# A nanobody on the strand and helix of a HicB-like antitoxin

The surface this nanobody covers has an exposed β-strand lying beside a helix, with aromatic side chains on the helix and charged groups around the margins. It belongs to a HicB-like antitoxin of toxin-antitoxin system domain-containing protein from Eubacteriales. Every structure and binding effect described here is a computational prediction, not a measurement.

Target sequence: MSLRFEEFLSPLPTGGLEGEIKVGIRVQVHEDTEDGGFYAVTPDVPGCASRGSTKEEAVENFKEAIRFFLIENAH

Starting nanobody: DVQLVESGGGLVHPGGSLRLSCAASGRTSSINTMGWFRQAPGKDREFVAAIDRIGGNTYYADSVQGRFTISRDNDKNSVYLQMNSLKPEDTAVYYCAASNIFFGPEKEKTYRYWGRGTQVTVSS

Predicted starting complex, target first:
């Protein structure tokens, strides 16, 4: 698993930092010509995938899978 | 937009077998994972088995490994749970569940759709 991080950080008056850390996760969406619908997979988080009736639905469901992954691995 | 209907529950003696079925209808092309959970009286609902469409893999709770087999039919809208060597502790309401995602198939919260359940009783 190889994640890319981007930092968007600004100084605080106290000498610390605040802002955002962003992570890029690649997604590939494929049509399932055998069963119908679409599925989404990623090379970055092998334990996450999704399906949908449209490409857009598959991507929305993929984000849900990533949300579960992040929550379960936030320890 | 997805409906799940379980069947095949009943009363069986210890050591016996039952086969549960779950038929999915509605927007079934969006379903990736189907599985079974069970709940005995006074206990939390627990994972039993799951099958993943994208990977084709199966997953089992330790307590049923080697005794239960999950499978999917050719149209992939139905799943089955073959339960062999049944024990009194397998007595529960068995629920079919389905999810649009694959992540942690043993984790109840990843499943969006649930059937109403079918009773399995293993008793002398």
């Amino acid at each position: 698993m190889s994640l890319r991080f981007e930092e968007f950080l600004s100084p605080l008056p106290t000498g610390g930092l605040e802002g955002e850390i962003k992570v890029g996760i690649r997604v590939q969406v494929h049509e399932d010509t055998e069963d119908g619908g679409f599925y989404a997979v990623t090379p970055d988080v092998p334990g996450c995938a999704s399906r949908g009736s449209t490409k857009e639905e598959a991507v929305e469901n993929f984000k849900e899978a990533i949300r579960f992954f992040l929550i379960e691995n936030a320890h | 937009d997805v409906q799940l209907v379980e069947s095949g529950g009943g009363l069986v003696h210890p050591g016996g077998s039952l086969r549960l079925s779950c038929a999915a209808s509605g927007r079934t092309s969006s379903i990736n994972t189907m599985g079974w959970f069970r709940q005995a009286p006074g206990k939390d609902r627990e994972f039993v088995a799951a099958i993943d469409r994208i990977g084709g893999n199966t997953y089992y709770a330790d307590s049923v490994q080697g005794r239960f087999t999950i499978s999917r039919d050719n149209d992939k809208n139905s799943v089955y749970l073959q339960m062999n060597s049944l024990k009194p502790e397998d007595t529960a309401v068995y629920y079919c569940a389905a999810s649009n995602i694959f992540f942690g198939p043993e984790k109840e919260k990843t499943y969006r759709y649930w059937g109403r359940g079918t009773q399995v009783t293993v008793s002398s």

Numbering runs sequentially along each chain rather than following an antibody scheme. Replacements are always in the nanobody, and each mutant is built on and compared with the template, the best design so far.

## CDR3 and CDR2 against the helix and strand

We begin with phenylalanine 103 to leucine. This CDR3 ring rests against the target's Cys48, Phe68, Phe69 and Glu72. Predicted binding is reduced, and the mutant cannot be placed reliably on the target. Leucine is hydrophobic too, but probably lacks the size and flat face to fill this aromatic patch.

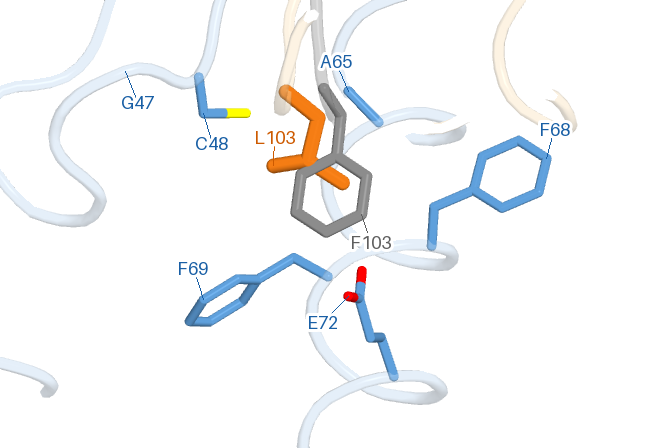
Phenylalanine 103 to leucine near the target's Cys48, Phe68, Phe69 and Glu72, with the old side chain gray, the new one orange and target residues blue. Dashes in these pictures mark polar contacts in a single prediction; some don't hold up in repeat predictions, and the text doesn't count them.

The next mutant pairs arginine 53 to glutamate with phenylalanine 102 to isoleucine. Arg53, in CDR2, leans on the target's Arg51 despite their shared charge, while Phe102 touches the target's Gly47 and makes a backbone hydrogen bond with Ala49. The modelled interaction gets much weaker, leaving no dependable pose. Removing a like-charge pairing looks attractive, but any benefit may be outweighed by lost packing at either position.

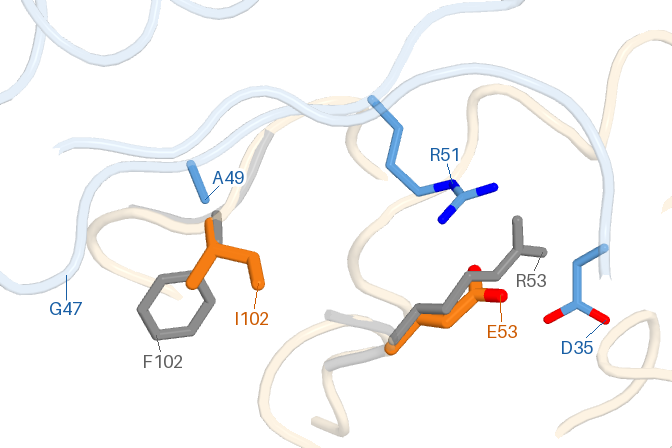
Arginine 53 to glutamate and phenylalanine 102 to isoleucine, with the target's Asp35, Gly47, Ala49 and Arg51.

## The margins at Ser53 and Glu72

Serine 29 to aspartate comes with glycine 104 to asparagine. Ser29, in CDR1, hydrogen-bonds to the target's Ser53 and, through a backbone bond, to Arg51; Gly104 has no lasting contact. The pair is predicted to boost binding and enters the template. Asp29 keeps both bonds and adds packing against the target's Ser53, while Asn104 grazes Glu72. Elsewhere, the nanobody's Lys76 leaves the target's Asp35, and Lys107 loosens from Glu72. The snugger CDR1 fit may help, though either replacement could be responsible.

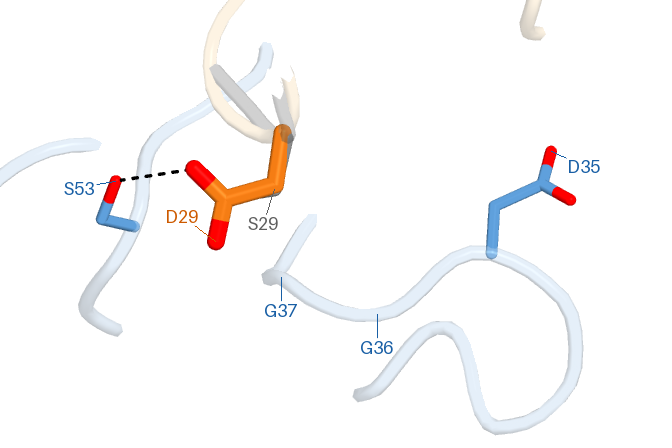
Serine 29 to aspartate beside the target's Gly36, Gly37 and Ser53.

Asparagine 104 to aspartate alters that glancing contact with the target's Glu72. Predicted binding is essentially unchanged, and the template keeps asparagine. Two negative charges now sit close together, apparently at little cost, perhaps because water screens them at the rim.

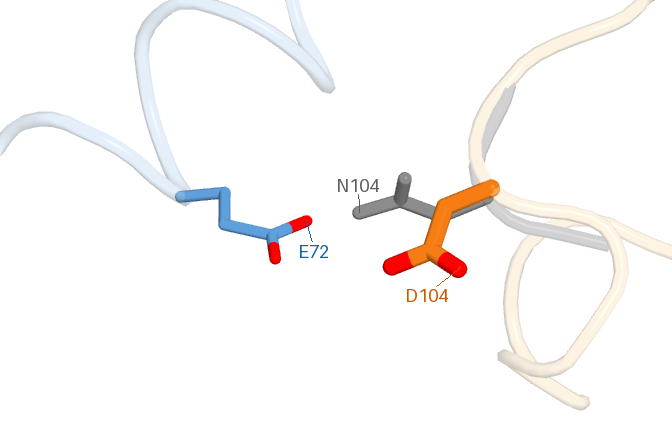
Asparagine 104 to aspartate next to the target's Glu72.

## Around Phe68 and Arg51

Isoleucine 31 to tyrosine is combined with threonine 110 to alanine. Ile31 only brushes the target's Arg51, and Thr110 lies against its Phe68. Together they are predicted to be very damaging, and the binding position becomes uncertain. Tyrosine could crowd CDR1, or alanine could leave the target's ring uncovered.

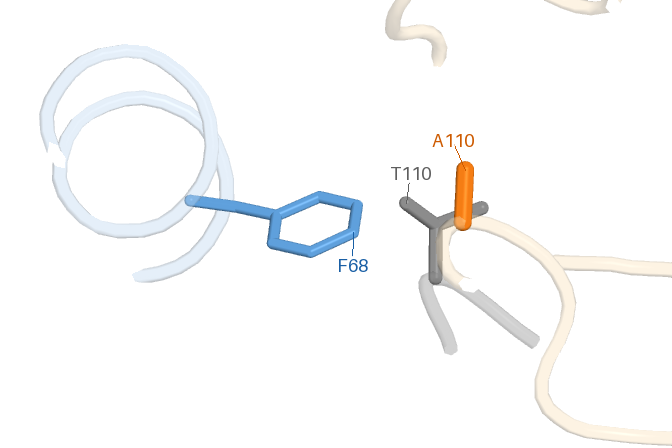
Threonine 110 to alanine beside the target's Phe68.

Phenylalanine 103 to leucine returns, now with lysine 107 to phenylalanine. Phe103 occupies the target's aromatic patch, whereas Lys107 scarcely reaches its Glu72. Predicted binding falls sharply, with no trustworthy pose. The leucine already fared poorly alone in the starting design, and a ring added elsewhere in the loop does not appear to compensate.

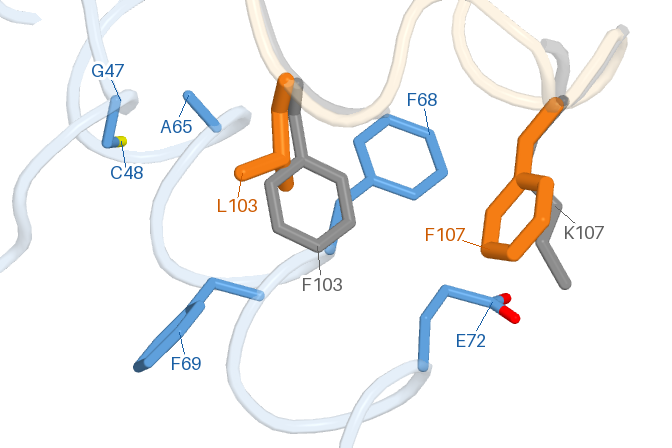
Phenylalanine 103 to leucine and lysine 107 to phenylalanine, with the target's Cys48, Phe68, Phe69 and Glu72.

Isoleucine 101 to leucine rearranges a side chain that sits against Asn61, Ala65 and Phe68 on the target's helix. The modelled interaction gets far weaker, and the complex no longer settles into a credible arrangement. These residues are isomers, so shape is the likely issue. Isoleucine branches right beside the backbone, which may both fit this site and help hold CDR3 extended.

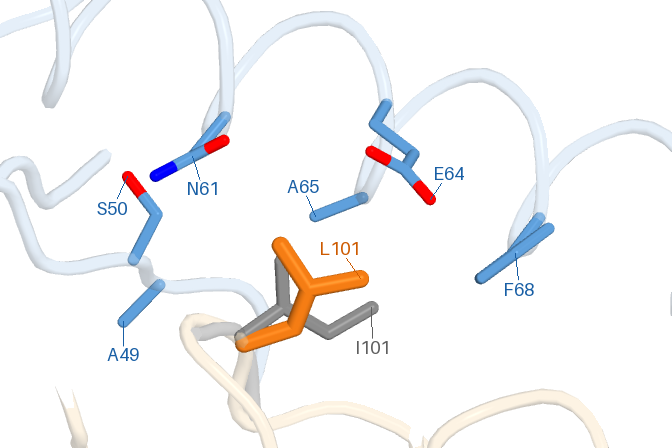
Isoleucine 101 to leucine among the target's Asn61, Glu64, Ala65 and Phe68.

Another mutant joins serine 30 to alanine with phenylalanine 103 to aspartate. Ser30 rests on the target's Gly52, and Phe103 on the patch around Phe68 and Phe69. This is predicted to diminish binding greatly, and no convincing pose emerges. Aspartate is the likelier cause, since it would put a negative charge among hydrophobic groups and near the target's Glu72, but the alanine is not tested separately.

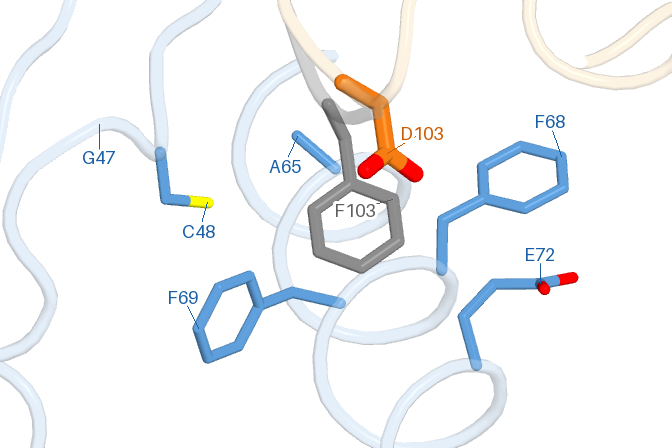
Phenylalanine 103 to aspartate near the target's Cys48, Phe68, Phe69 and Glu72.

Isoleucine 31 to tryptophan and arginine 53 to glutamine both concern the target's Arg51, which Ile31 skims and Arg53 lies against. Predicted binding is greatly reduced, and the nanobody's placement is unclear. Both mutants with an aromatic residue at 31 fare badly, as do both without Arg53. Each carries a second replacement, so crowding and the loss of arginine remain only suspects.

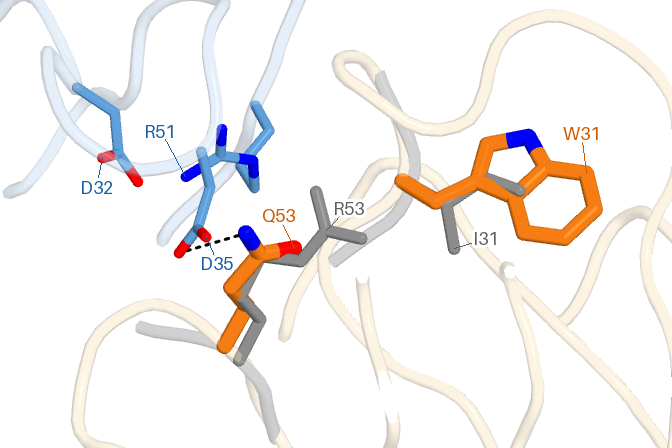
Isoleucine 31 to tryptophan and arginine 53 to glutamine, with the target's Asp32, Asp35 and Arg51.

## Along the exposed strand

Arginine 27 to tyrosine accompanies phenylalanine 102 to leucine. Arg27 forms a salt bridge with the target's Glu57, while Phe102 covers Gly47 and pairs its backbone with Ala49. The modelled interaction gets weaker. Leu102 preserves both contacts, but Tyr27 gives up the salt bridge and takes over the hydrogen bond and packing that the nanobody's Asp29 had with the target's Ser53. That exchange could explain the decline, although the smaller leucine may contribute.

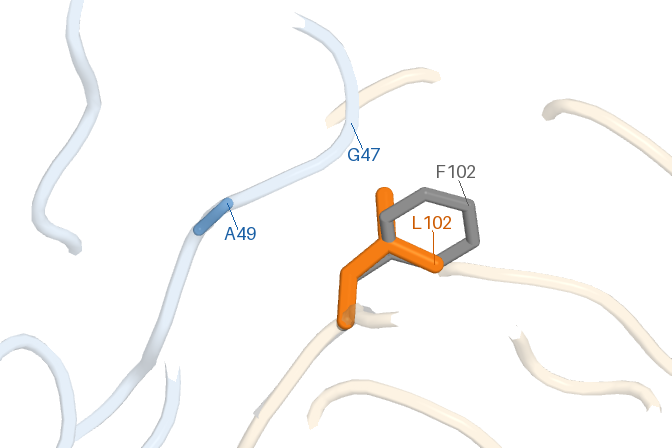
Phenylalanine 102 to leucine beside the target's Gly47 and Ala49.

Next come isoleucine 54 to serine and asparagine 104 to histidine. Ile54, in CDR2, nestles against the target's Tyr39 and Arg51; Asn104 is just within reach of its Glu72. The combination is predicted to be highly damaging and yields no reliable pose. A small polar serine would remove hydrophobic cover from the target's strands, a plausible cause, though histidine cannot be cleared.

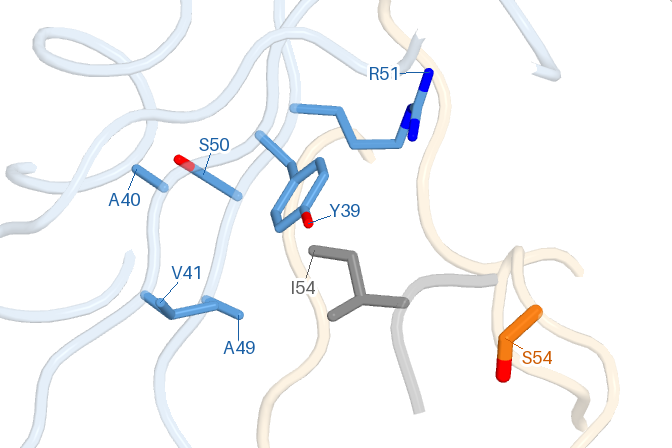
Isoleucine 54 to serine, laid onto the template's pose, near the target's Tyr39, Val41 and Arg51.

Isoleucine 101 to proline is tried with asparagine 104 to aspartate, changing the contact with the target's Asn61, Ala65 and Phe68 and the light touch on Glu72. Predicted binding drops steeply, and the pose is again unresolved. Aspartate alone was tolerated in this template, which points to proline. It loses isoleucine's shape and probably distorts the backbone between the nanobody's Asn100 and Phe102, both of which hydrogen-bond to the target's main chain.

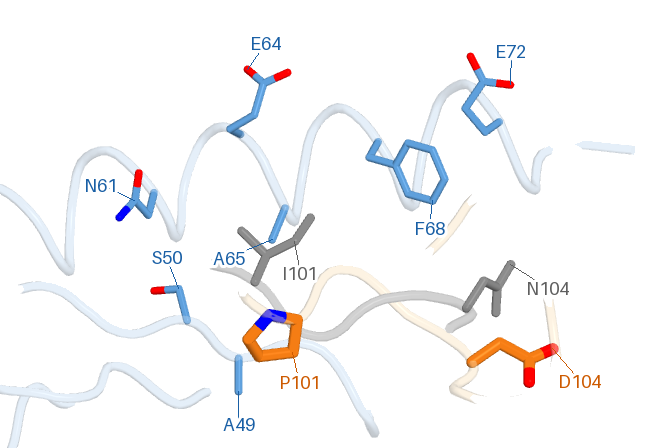
Isoleucine 101 to proline and asparagine 104 to aspartate, with the target's Asn61, Ala65, Phe68 and Glu72.

In CDR1, serine 30 to methionine is paired with asparagine 32 to aspartate. The original residues touch the target's Gly52 and Arg51, respectively. These replacements are predicted to diminish binding. Both contacts persist, so they do not explain the loss. Notably, Asp32 forms no salt bridge with the target's Arg51, despite the opposite charges.

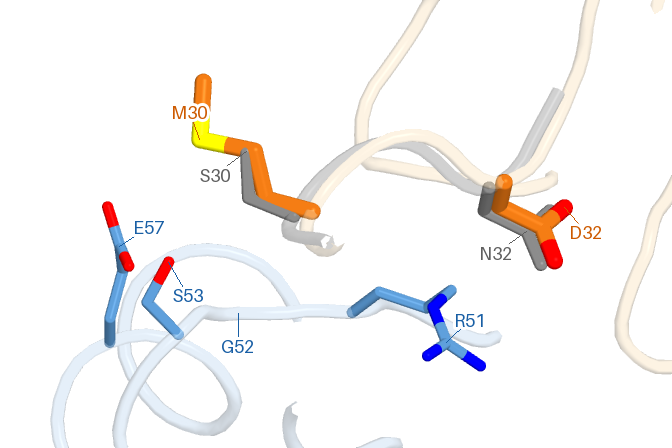
Serine 30 to methionine and asparagine 32 to aspartate, with the target's Arg51, Gly52 and Ser53.

Asparagine 32 to valine makes that same neighbor of the target's Arg51 nonpolar. It is predicted to be tolerated, with no clear gain, and is not carried forward. Val32 reaches the target's Ser50 as well as Arg51, and the nanobody's Lys76 recovers its salt bridge with Asp35. Meanwhile, Ile54 shifts from the target's Tyr39 and Arg51 to Ala49, so gains and losses may cancel.

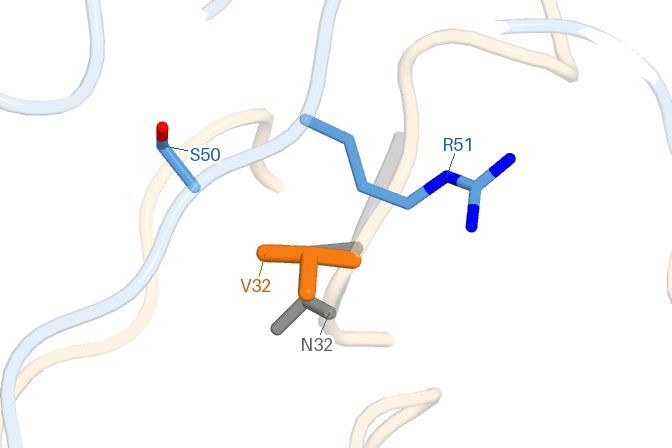
Asparagine 32 to valine against the target's Ser50 and Arg51.

## The helix face and CDR1

Lysine 109 to glutamate reverses the charge of a CDR3 residue that makes only faint contact with the target's Phe68. The modelled interaction gets stronger, and Glu109 joins the template. It settles against that ring, and the nanobody's Ile31 gains a backbone hydrogen bond to the target's Arg51. With no new salt bridge, the benefit may come from a better seating of the loops.

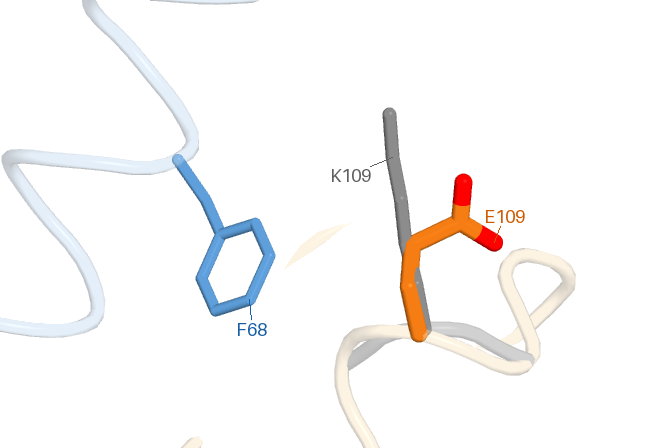
Lysine 109 to glutamate beside the target's Phe68.

Aspartate 29 to proline comes with phenylalanine 103 to methionine. Asp29 now lies against the target's Gly37 and Ser53 and hydrogen-bonds to Arg51 and Ser53; Phe103 still fills the aromatic patch. Predicted binding is heavily reduced. Pro29 retains only the backbone bond to Arg51, and Met103 stays in the patch, trading the target's Glu72 for Ala65. The nanobody's Ile31 loses its backbone bond, and Ile54 leaves the target's Ser50 and Arg51. Lost polar contacts and the missing ring could both matter.

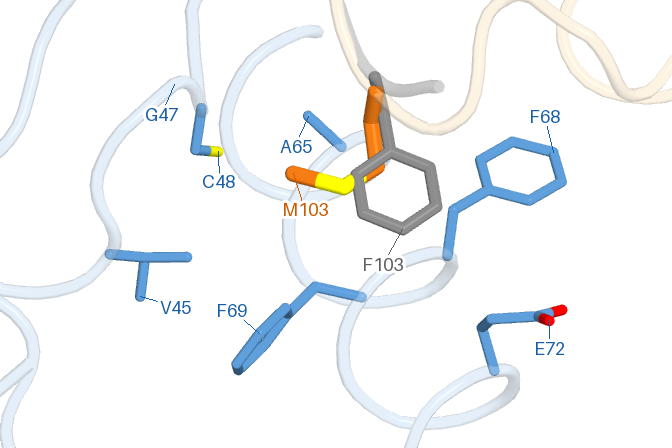
Phenylalanine 103 to methionine among the target's Cys48, Ala65, Phe68 and Phe69.

Aspartate 29 to glutamate is combined with asparagine 32 to alanine. Asp29 contacts the target's Gly37, Arg51 and Ser53, and Asn32 leans on Arg51. The pair is predicted to be advantageous, and both are kept. Glu29 preserves aspartate's contacts, while Ala32 adds the target's Ser50. The nanobody's Arg53 gains a salt bridge with the target's Asp35 and a backbone bond to Arg51, and Ile101 reaches Glu64. Against that, Ile31 loses its backbone bond and Ile54 leaves the target's Tyr39 and Ser50. Alanine may let the loops sit closer, but its effect cannot be separated from glutamate's.

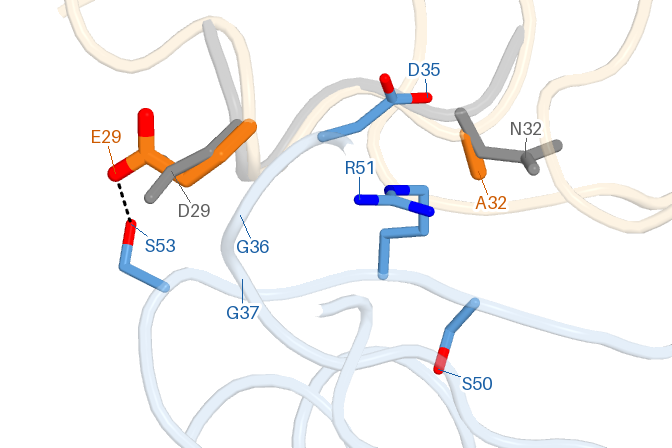
Aspartate 29 to glutamate and asparagine 32 to alanine, with the target's Asp35, Gly37, Ser50, Arg51 and Ser53.

## What this surface asks of a binder

That last mutant is the best overall, with a confidently modelled interface and much stronger predicted binding than the start. It differs by Glu29, Ala32, Asn104 and Glu109.

Final nanobody: DVQLVESGGGLVHPGGSLRLSCAASGRTESIATMGWFRQAPGKDREFVAAIDRIGGNTYYADSVQGRFTISRDNDKNSVYLQMNSLKPEDTAVYYCAASNIFFNPEKEETYRYWGRGTQVTVSS

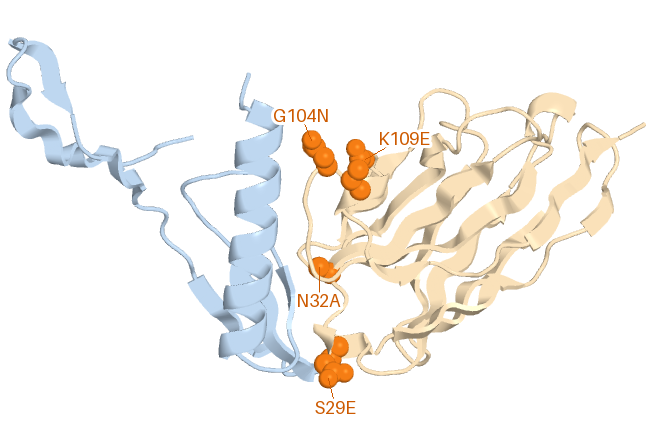
The whole final complex, with the target pale blue, the nanobody pale orange and the side chains that differ from the start as orange spheres.

The predictions favor keeping the core of CDR3 intact. The nanobody's Asn100 and Phe102 pair their backbones with the target's Arg51 and Ala49, while Ile101 fits the helix and Phe103 fills the patch formed by Cys48, Phe68 and Phe69. Even leucine is a poor substitute at 101 or 103. At the rim, Asn104 ends up hydrogen-bonded to the target's Glu72, and glutamate is preferred to lysine at 109, although its contact with Phe68 does not persist.

Along the strand, the best models have an acidic residue at 29 bonding to the target's Ser53, small residues at 30 and 32, and a hydrophobic Ile54. The nanobody's Arg27 and Arg53 pair with the target's Glu57 and Asp35, respectively.

On the weaker evidence of paired replacements, the predictions argue against aromatic bulk at 31, proline at 29 or 101, a charge at 103, and trimming Ile54 or Thr110. Above all, they favor preserving the shape of the hydrophobic core and making changes around its edges.